# Mutating a nanobody against FliJ

Our target was the flagellar protein FliJ from Comamonadaceae: MNTTSTKAPAPTRDVDVRGFVYALEPVRQRQQWRMDKLMASLARAQQALAETQARMNEVQAMHDEQASKAGQALVQRMDPGAHRAALGFLTHLRDQWRALDAKRKEQLADRDQLRKDCMALQLRLDGMTQHKEDALTQYADEVRQRNSNEQDRDWLARSAGARGRNVGPSQ

The starting nanobody, numbered sequentially rather than by an antibody scheme: DVQLQESGGGLVQAGGSLRLSCAASGSLSSFDYVGWWRQAPGKEREFVARIDRKGSTYLADSVKGRFTISIDSAENTLALQMNRLKPEDTAVYYCFAFRGNLYWGQGTQVTVSS

Backbone model:
């Protein structure tokens, strides 16, 4: 017998399971709500990270453009004071980039922790879903047993009635 | 790197029905969750419904009994059937997929007139 449950139809198709009550449904629903909240937090963290990366790309592009201009001015032997000012600006852009990179690393750590939290809660929810499916299967087995017992009682009652009613009808 | 594209939004009168669809560039079965969020004007995005890898569904209380989420595996599309729509359901509806990262579609506008 294969223990894989995802391949087969639910083992409850042949019985009425409308009376089934899952005892841990309130806990399961609370964990579903927690998953909503974690995914919302993860979405915000992903957006914040994307915004910081976009800003870093902008600063990098400005730095590369100004570095190219400064290199051309040096080759053309332009004014030393202007060259020193250009180098100062490049240093400012690099410092800005480093500050954004530090922020990006913090945001990555936050995002990664939220991903771990979501994945851990996902595993708990998978376990609760499986537990609920197992409980439903057990409930269906109890219903089948009750139906079988009722059929046996009906058969025995008819058999006992037929033996006790030894008067043949005109049929 | 997954692309999600919603369709089926529009204008509908209160009490009416609408069916949203979401097509994905990758197999929907590869995600732990796929589903729908919505964002009303001036509000944060809110959860609507999701379906997990085993086909179990979870819906927000505000839409239970009115909305149904399903996957068409043959077409690789996610659907949201919305019945008995209310003006409060007016929002941009986003398809999402989750597998460690969250992926979002562009959104489709649903407007419910009173």
């Amino acid at each position: 017998m294969n223990t894989t449950s995802t391949k087969a139809p639910a083992p409850t198709r042949d019985v009425d399971v409308r009376g089934f009550v899952y005892a841990l449904e309130p806990v399961r629903q609370r964990q579903q709500w927690r998953m909503d909240k974690l995914m919302a937090s993860l979405a915000r963290a992903q957006q914040a990270l994307a915004e910081t990366q976009a800003r870093m790309n902008e600063v990098q592009a400005m730095h590369d453009e100004q570095a190219s201009k400064a290199g051309q001015a040096l080759v053309q032997r332009m004014d030393p004071g202007a060259h020193r000012a250009a180098l100062g600006f490049l240093t400012h852009l690099r410092d800005q980039w480093r500050a954004l990179d530090a922020k990006r690393k913090e945001q990555l750590a936050d995002r990664d922790q939220l991903r771990k939290d979501c994945m851990a809660l996902q595993l708990r929810l998978d376990g609760m879903t499986q537990h609920k499916e197992d409980a439903l299967t057990q409930y269906a087995d109890e219903v089948r047993q009750r139906n079988s017992n009722e059929q046996d009682r009906d058969w025995l009652a008819r058999s006992a009635g037929a033996r006790g009613r030894n008067v043949g009808p005109s049929q | 790197d997954v692309q999600l594209q919603e369709s089926g939004g529009g204008l509908v009168q209160a009490g009416g029905s609408l069916r949203l669809s979401c097509a994905a560039s990758g197999s929907l079965s590869s995600f732990d969750y796929v589903g729908w969020w919505r964002q009303a004007p001036g509000k944060e995005r809110e959860f609507v419904a999701r379906i997990d890898r085993k086909g179990s569904t979870y819906l927000a209380d505000s839409v239970k009994g009115r909305f149904t989420i399903s996957i068409d595996s043959a077409e690789n599309t996610l659907a949201l059937q919305m019945n008995r729509l209310k003006p409060e359901d007016t929002a941009v509806y986003y398809c999402f997929a989750f597998r460690g990262n969250l992926y979002w579609g562009q959104g489709t506008q649903v407007t419910v007139s009173s």

All structures and binding effects here were computed, not measured, and could be mistaken.

## Trial 1: Ser56Gly and Asn101Glu

With Ser56Gly and Asn101Glu, predicted binding held steady. In the binder's CDR3, Asn101 had only grazed the target's Gln46, Arg111 and Arg115, whereas glutamate formed a salt bridge with Arg115. Position 56, in CDR2, made no lasting contact either way. The pair brought no net benefit despite the new bridge, so the starting design remained the parent, our best so far.

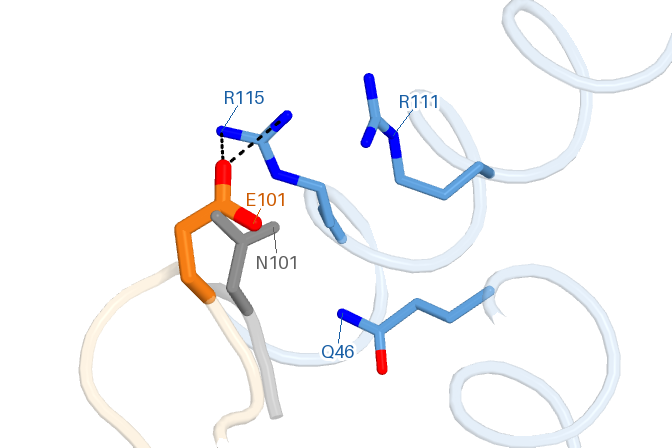
Asn101Glu beside the target's Gln46, Arg111 and Arg115, with the old side chain gray, the new one orange and target residues blue. The close-ups each come from a single predicted structure, whose polar contacts are dashed; the text counts only contacts that most of the models share.

## Trial 2: Leu102His

After Leu102His, the binder was predicted to bind far more loosely. This CDR3 leucine had rested against the target's Met39, Leu42 and Ala43, its backbone hydrogen-bonded to Gln46. Histidine gave no reliable pose, presumably because a polar ring suited that greasy patch poorly. We kept leucine.

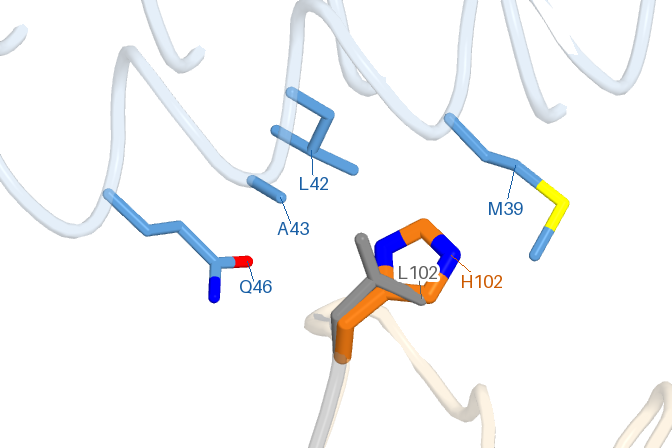
Leu102His overlaid on the parent's pose, near the target's Met39, Leu42, Ala43 and Gln46.

## Trial 3: Phe96Tyr and Leu102Arg

Against Phe96Tyr with Leu102Arg, the parent was predicted to be much the better binder. Both original CDR3 residues had touched the target's Met39, and the variant could not be placed with confidence. Arginine fitted the idea that position 102 disliked polar side chains, although the added hydroxyl at 96 may also have hurt. Neither was kept.

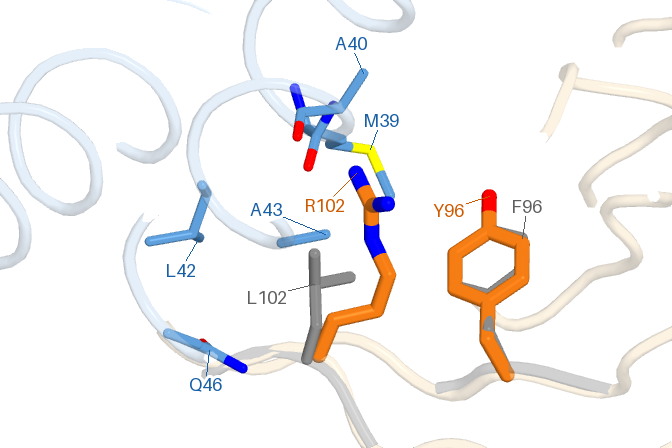
Leu102Arg and Phe96Tyr overlaid on the parent's pose, near the target's Met39, Leu42 and Ala43.

## Trial 4: Arg50Leu

Arg50Leu showed a large loss in predicted affinity. In CDR2, Arg50 had hydrogen-bonded to the target's Gln32 and formed a salt bridge with Asp36. Leucine could do neither, and no convincing pose emerged. The arginine seemed to be a polar anchor, and it stayed.

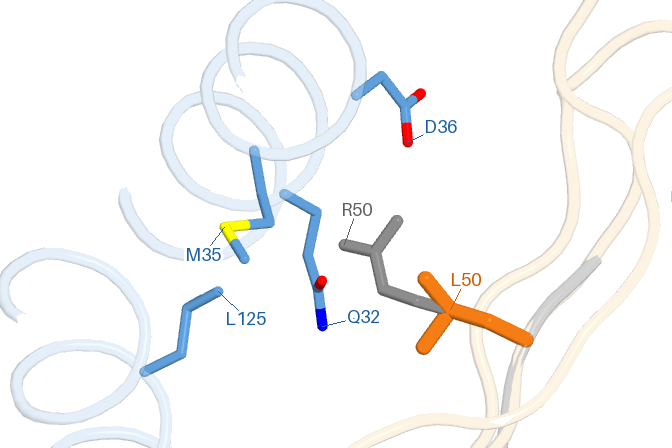
Arg50Leu overlaid on the parent's pose, near the target's Gln32, Met35 and Asp36.

## Trial 5: Tyr58Trp

The binder with Tyr58Trp was expected to bind more avidly than the parent. This CDR2 tyrosine had leaned on the target's Gln32. Tryptophan spread across Gln29, Gln32 and Trp33 and hydrogen-bonded to Asp36. A broader ring with an NH donor apparently suited this stretch of helix, even though the binder's Tyr33 lost its hydrogen bond to the target's Gln122. This became the parent.

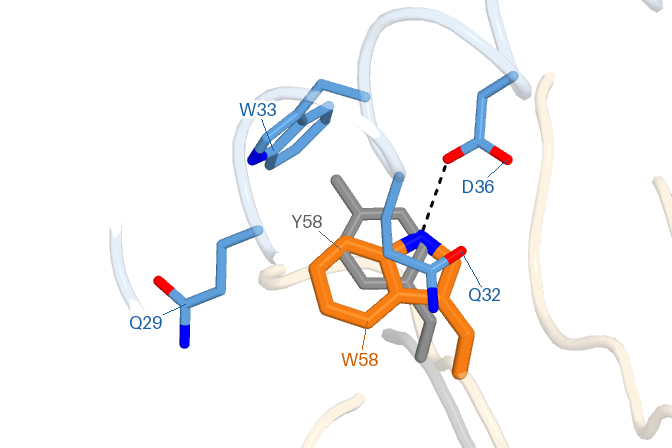
Tyr58Trp with the target's Gln29, Gln32, Trp33 and Asp36.

## Trial 6: Ser29Asp

For Ser29Asp, the computed verdict was essentially no change. The CDR1 serine had no stable partner, and aspartate merely brushed the target's Met1. The position probably lay too far out to matter, and the parent stood.

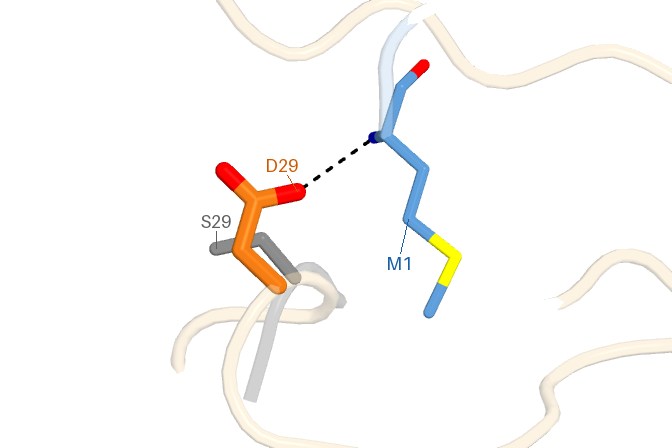
Ser29Asp near the target's Met1.

## Trial 7: Arg50Tyr and Phe96Ile

After Arg50Tyr and Phe96Ile, modelled binding was much weaker. In the parent, both residues touched the target's Met39, and Arg50 also held Gln32 and Asp36. The variant had no dependable pose. Losing the salt bridge again could have been enough, leaving the effect of isoleucine unknown. We dropped both.

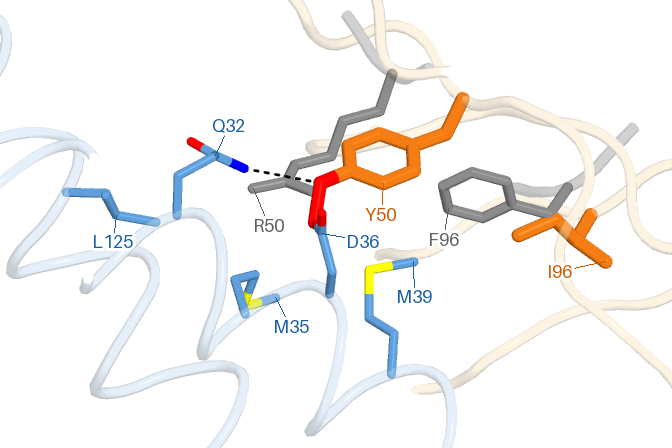
Arg50Tyr and Phe96Ile with the target's Gln32, Asp36 and Met39.

## Trial 8: Phe98Tyr

With Phe98Tyr, the parent was roughly matched in predicted binding. The CDR3 phenylalanine had lain against the target's Met35 and Cys118, and tyrosine kept those contacts while adding Met39. The site seemed to tolerate the hydroxyl without rewarding it, so the parent was unchanged.

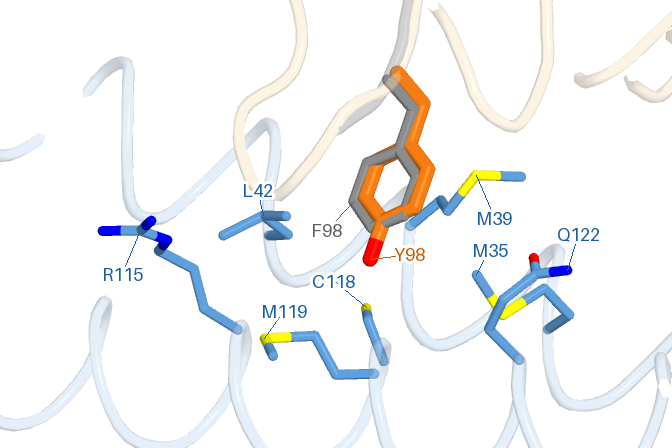
Phe98Tyr among the target's Met35, Met39 and Cys118.

## Trial 9: Lys54Tyr and Gly100Arg

Lys54Tyr with Gly100Arg brought a steep fall in modelled affinity. In CDR2, lysine's hydrogen bond to the target's Gln130 gave way to tyrosine packing on Thr129. In CDR3, glycine's backbone hydrogen bond to the target's Arg115 gave way to arginine lying against Met119. The binder's Leu102 also lost touch with the target's Met39. New contacts, including a salt bridge from the binder's Arg53 to the target's Asp126, evidently did not compensate. Either mutation could have been responsible, and neither was kept.

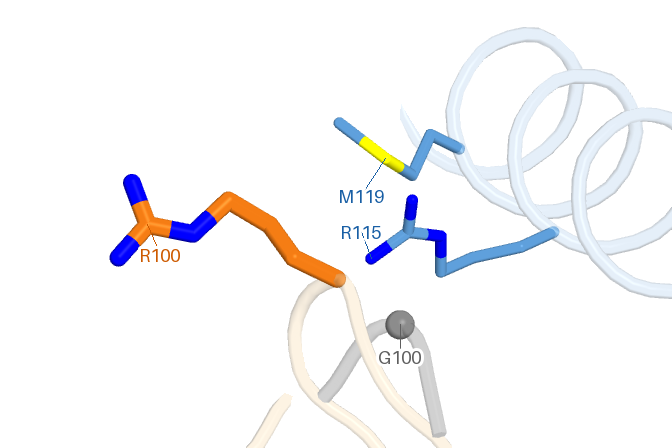
Gly100Arg near the target's Arg115 and Met119.

## Trial 10: Gly55Ile and Asn101Gly

The binder with Gly55Ile and Asn101Gly was expected to bind far less avidly. Position 55, in CDR2, had no steady partner before or after. Asn101 had hydrogen-bonded to the target's Arg115 in this parent, while glycine hardly reached it. The pose shifted, separating the binder's Phe47 and Lys54 from the target's Asp36 and Gln130, respectively. Moving glycines may have reshaped either loop. We discarded the pair.

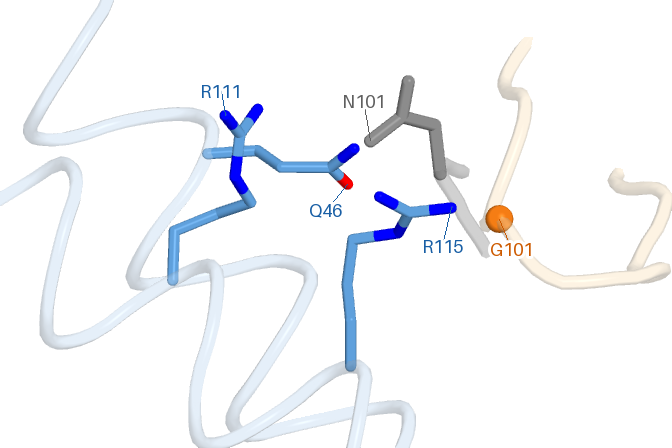
Asn101Gly near the target's Gln46, Arg111 and Arg115.

## Trial 11: Tyr33Gln and Asp52Met

With Tyr33Gln and Asp52Met, predicted binding improved. In CDR1, tyrosine had packed against the target's Met35 and Gln122, whereas glutamine hydrogen-bonded to Gln122. In CDR2, Asp52 had sat near the target's equally negative Asp126. Methionine removed that pairing and touched Leu125. Relief of repulsion and the new hydrogen bond were both plausible reasons, and both mutations were carried forward.

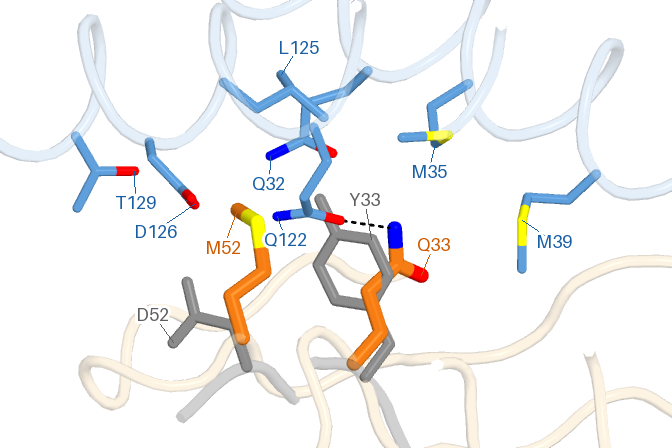
Tyr33Gln and Asp52Met with the target's Met35, Gln122, Leu125 and Asp126.

## Trial 12: Ser56Val, Phe98Tyr and Arg99Asn

After Ser56Val, Phe98Tyr and Arg99Asn, the binder was predicted to bind more tightly. Valine settled against the target's Thr129, which serine had only skimmed. Tyr98 kept phenylalanine's contacts with the target's Met39 and Cys118 and added a hydrogen bond to the backbone of Met119. Position 99, in CDR3, stayed unengaged, and the binder's Met52 left the target's Leu125. Phe98Tyr alone had been neutral in an earlier parent, so the gain may have come from its companions or the changed surroundings. All three entered the parent.

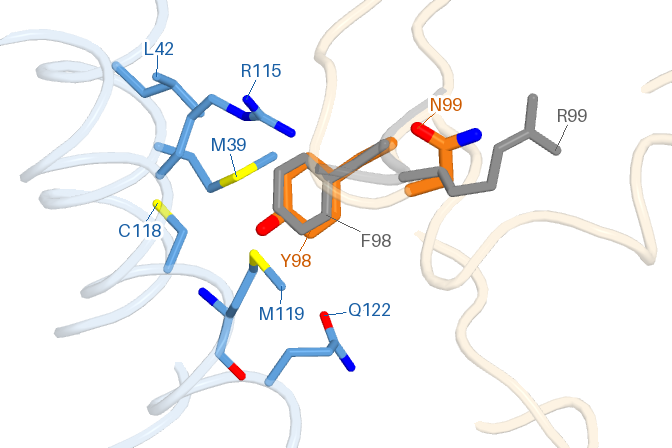
Phe98Tyr and Arg99Asn, with the target's Met39, Cys118 and Met119.

## Trial 13: Asp32Asn, Arg50Phe and Gly100Asn

Against Asp32Asn, Arg50Phe and Gly100Asn together, the parent was by far the stronger predicted binder. The binder's Asp32, in CDR1, had touched the target's Gln122 and sat close to the like-charged Asp126. Arg50 had gripped the target's Gln32, Met35 and Asp36, and Gly100 had bonded to the target's Arg115. No trustworthy pose remained. Removing Arg50 was again the leading suspect, and it could have masked any benefit from neutralizing Asp32. None was kept.

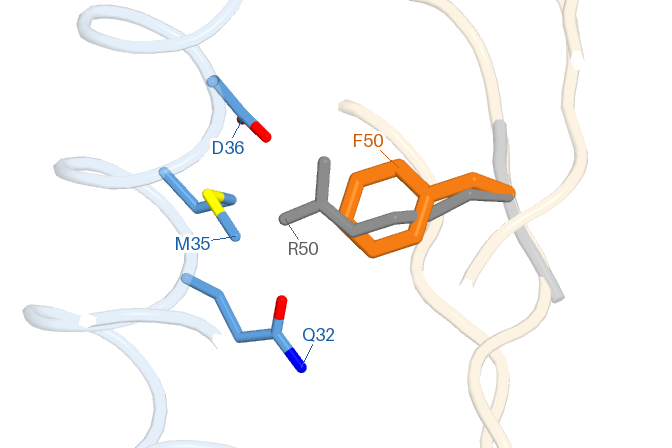
Arg50Phe overlaid on the parent's pose, near the target's Gln32, Met35 and Asp36.

## Trial 14: Gln33Tyr, Lys54Arg and Trp58Tyr

Gln33Tyr, Lys54Arg and Trp58Tyr showed a large loss in computed affinity. Tyr33 kept glutamine's bond to the target's Gln122 and added contacts with Gln32, Met35 and Met39. Arg54 preserved lysine's salt bridge to the target's Glu133 but not its bond to Gln130. Tyr58 gave up tryptophan's broad footprint and scarcely touched the target's Asp36. Given trial 5, that reversal probably contributed, though it was not isolated here. The parent stayed.

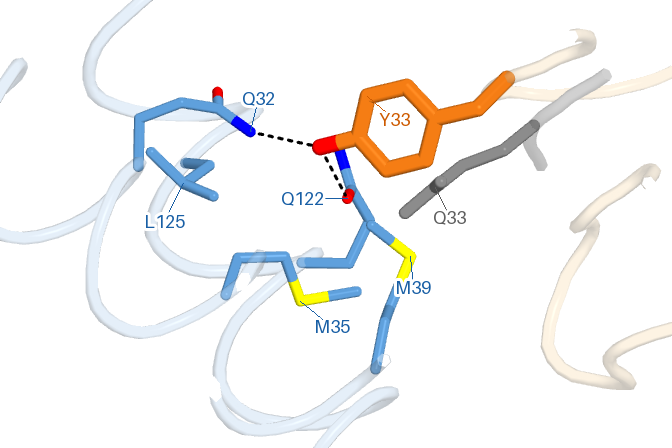
Gln33Tyr among the target's Gln32, Met35, Met39 and Gln122.

## Trial 15: Gln33Phe and Trp58His

The binder with Gln33Phe and Trp58His was expected to bind much less avidly. Phenylalanine could not supply glutamine's hydrogen bond to the target's Gln122, and histidine offered a smaller ring where tryptophan had covered the target's Gln29, Gln32 and Trp33. With no credible pose, we could not apportion the loss, and we kept neither.

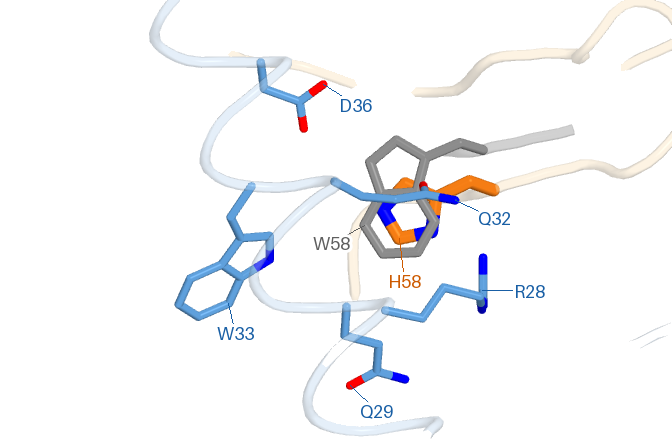
Trp58His overlaid on the parent's pose, near the target's Gln29, Gln32, Trp33 and Asp36.

## What this target wants from a binder

The best design came from trial 12 and carried Tyr33Gln, Asp52Met, Ser56Val, Tyr58Trp, Phe98Tyr and Arg99Asn. It was predicted to bind far better than the start, with moderate confidence in its interface.

Its sequence: DVQLQESGGGLVQAGGSLRLSCAASGSLSSFDQVGWWRQAPGKEREFVARIMRKGVTWLADSVKGRFTISIDSAENTLALQMNRLKPEDTAVYYCFAYNGNLYWGQGTQVTVSS

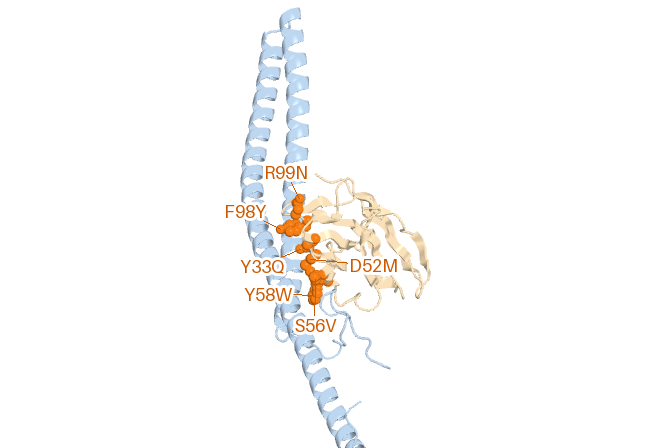
The final complex, with the target pale blue, the binder pale orange and side chains that differ from the start as orange spheres.

The predictions most clearly favored three binder residues: Arg50 for its charge and hydrogen bonding at the target's Asp36 and Gln32, Trp58 for its broad ring on the same helix, and Leu102 for nonpolar packing at Leu42 and Ala43. The binder's aromatic Trp37, Phe96 and Tyr98 covered the target's Met39, with phenylalanine also acceptable at 98.

Less certainly, since these changed only in groups, the predictions favored polar Gln33 facing the target's Gln122, an uncharged residue at 52, and small, nonpolar Val56 against the target's Thr129. They also supported keeping Lys54 near the target's Gln130 and Glu133, and Gly100 beside its Arg115.

They argued against uncharged replacements at 50, polar side chains at 102 and smaller rings at 58. Added contacts alone, even a salt bridge, did not guarantee better predicted binding.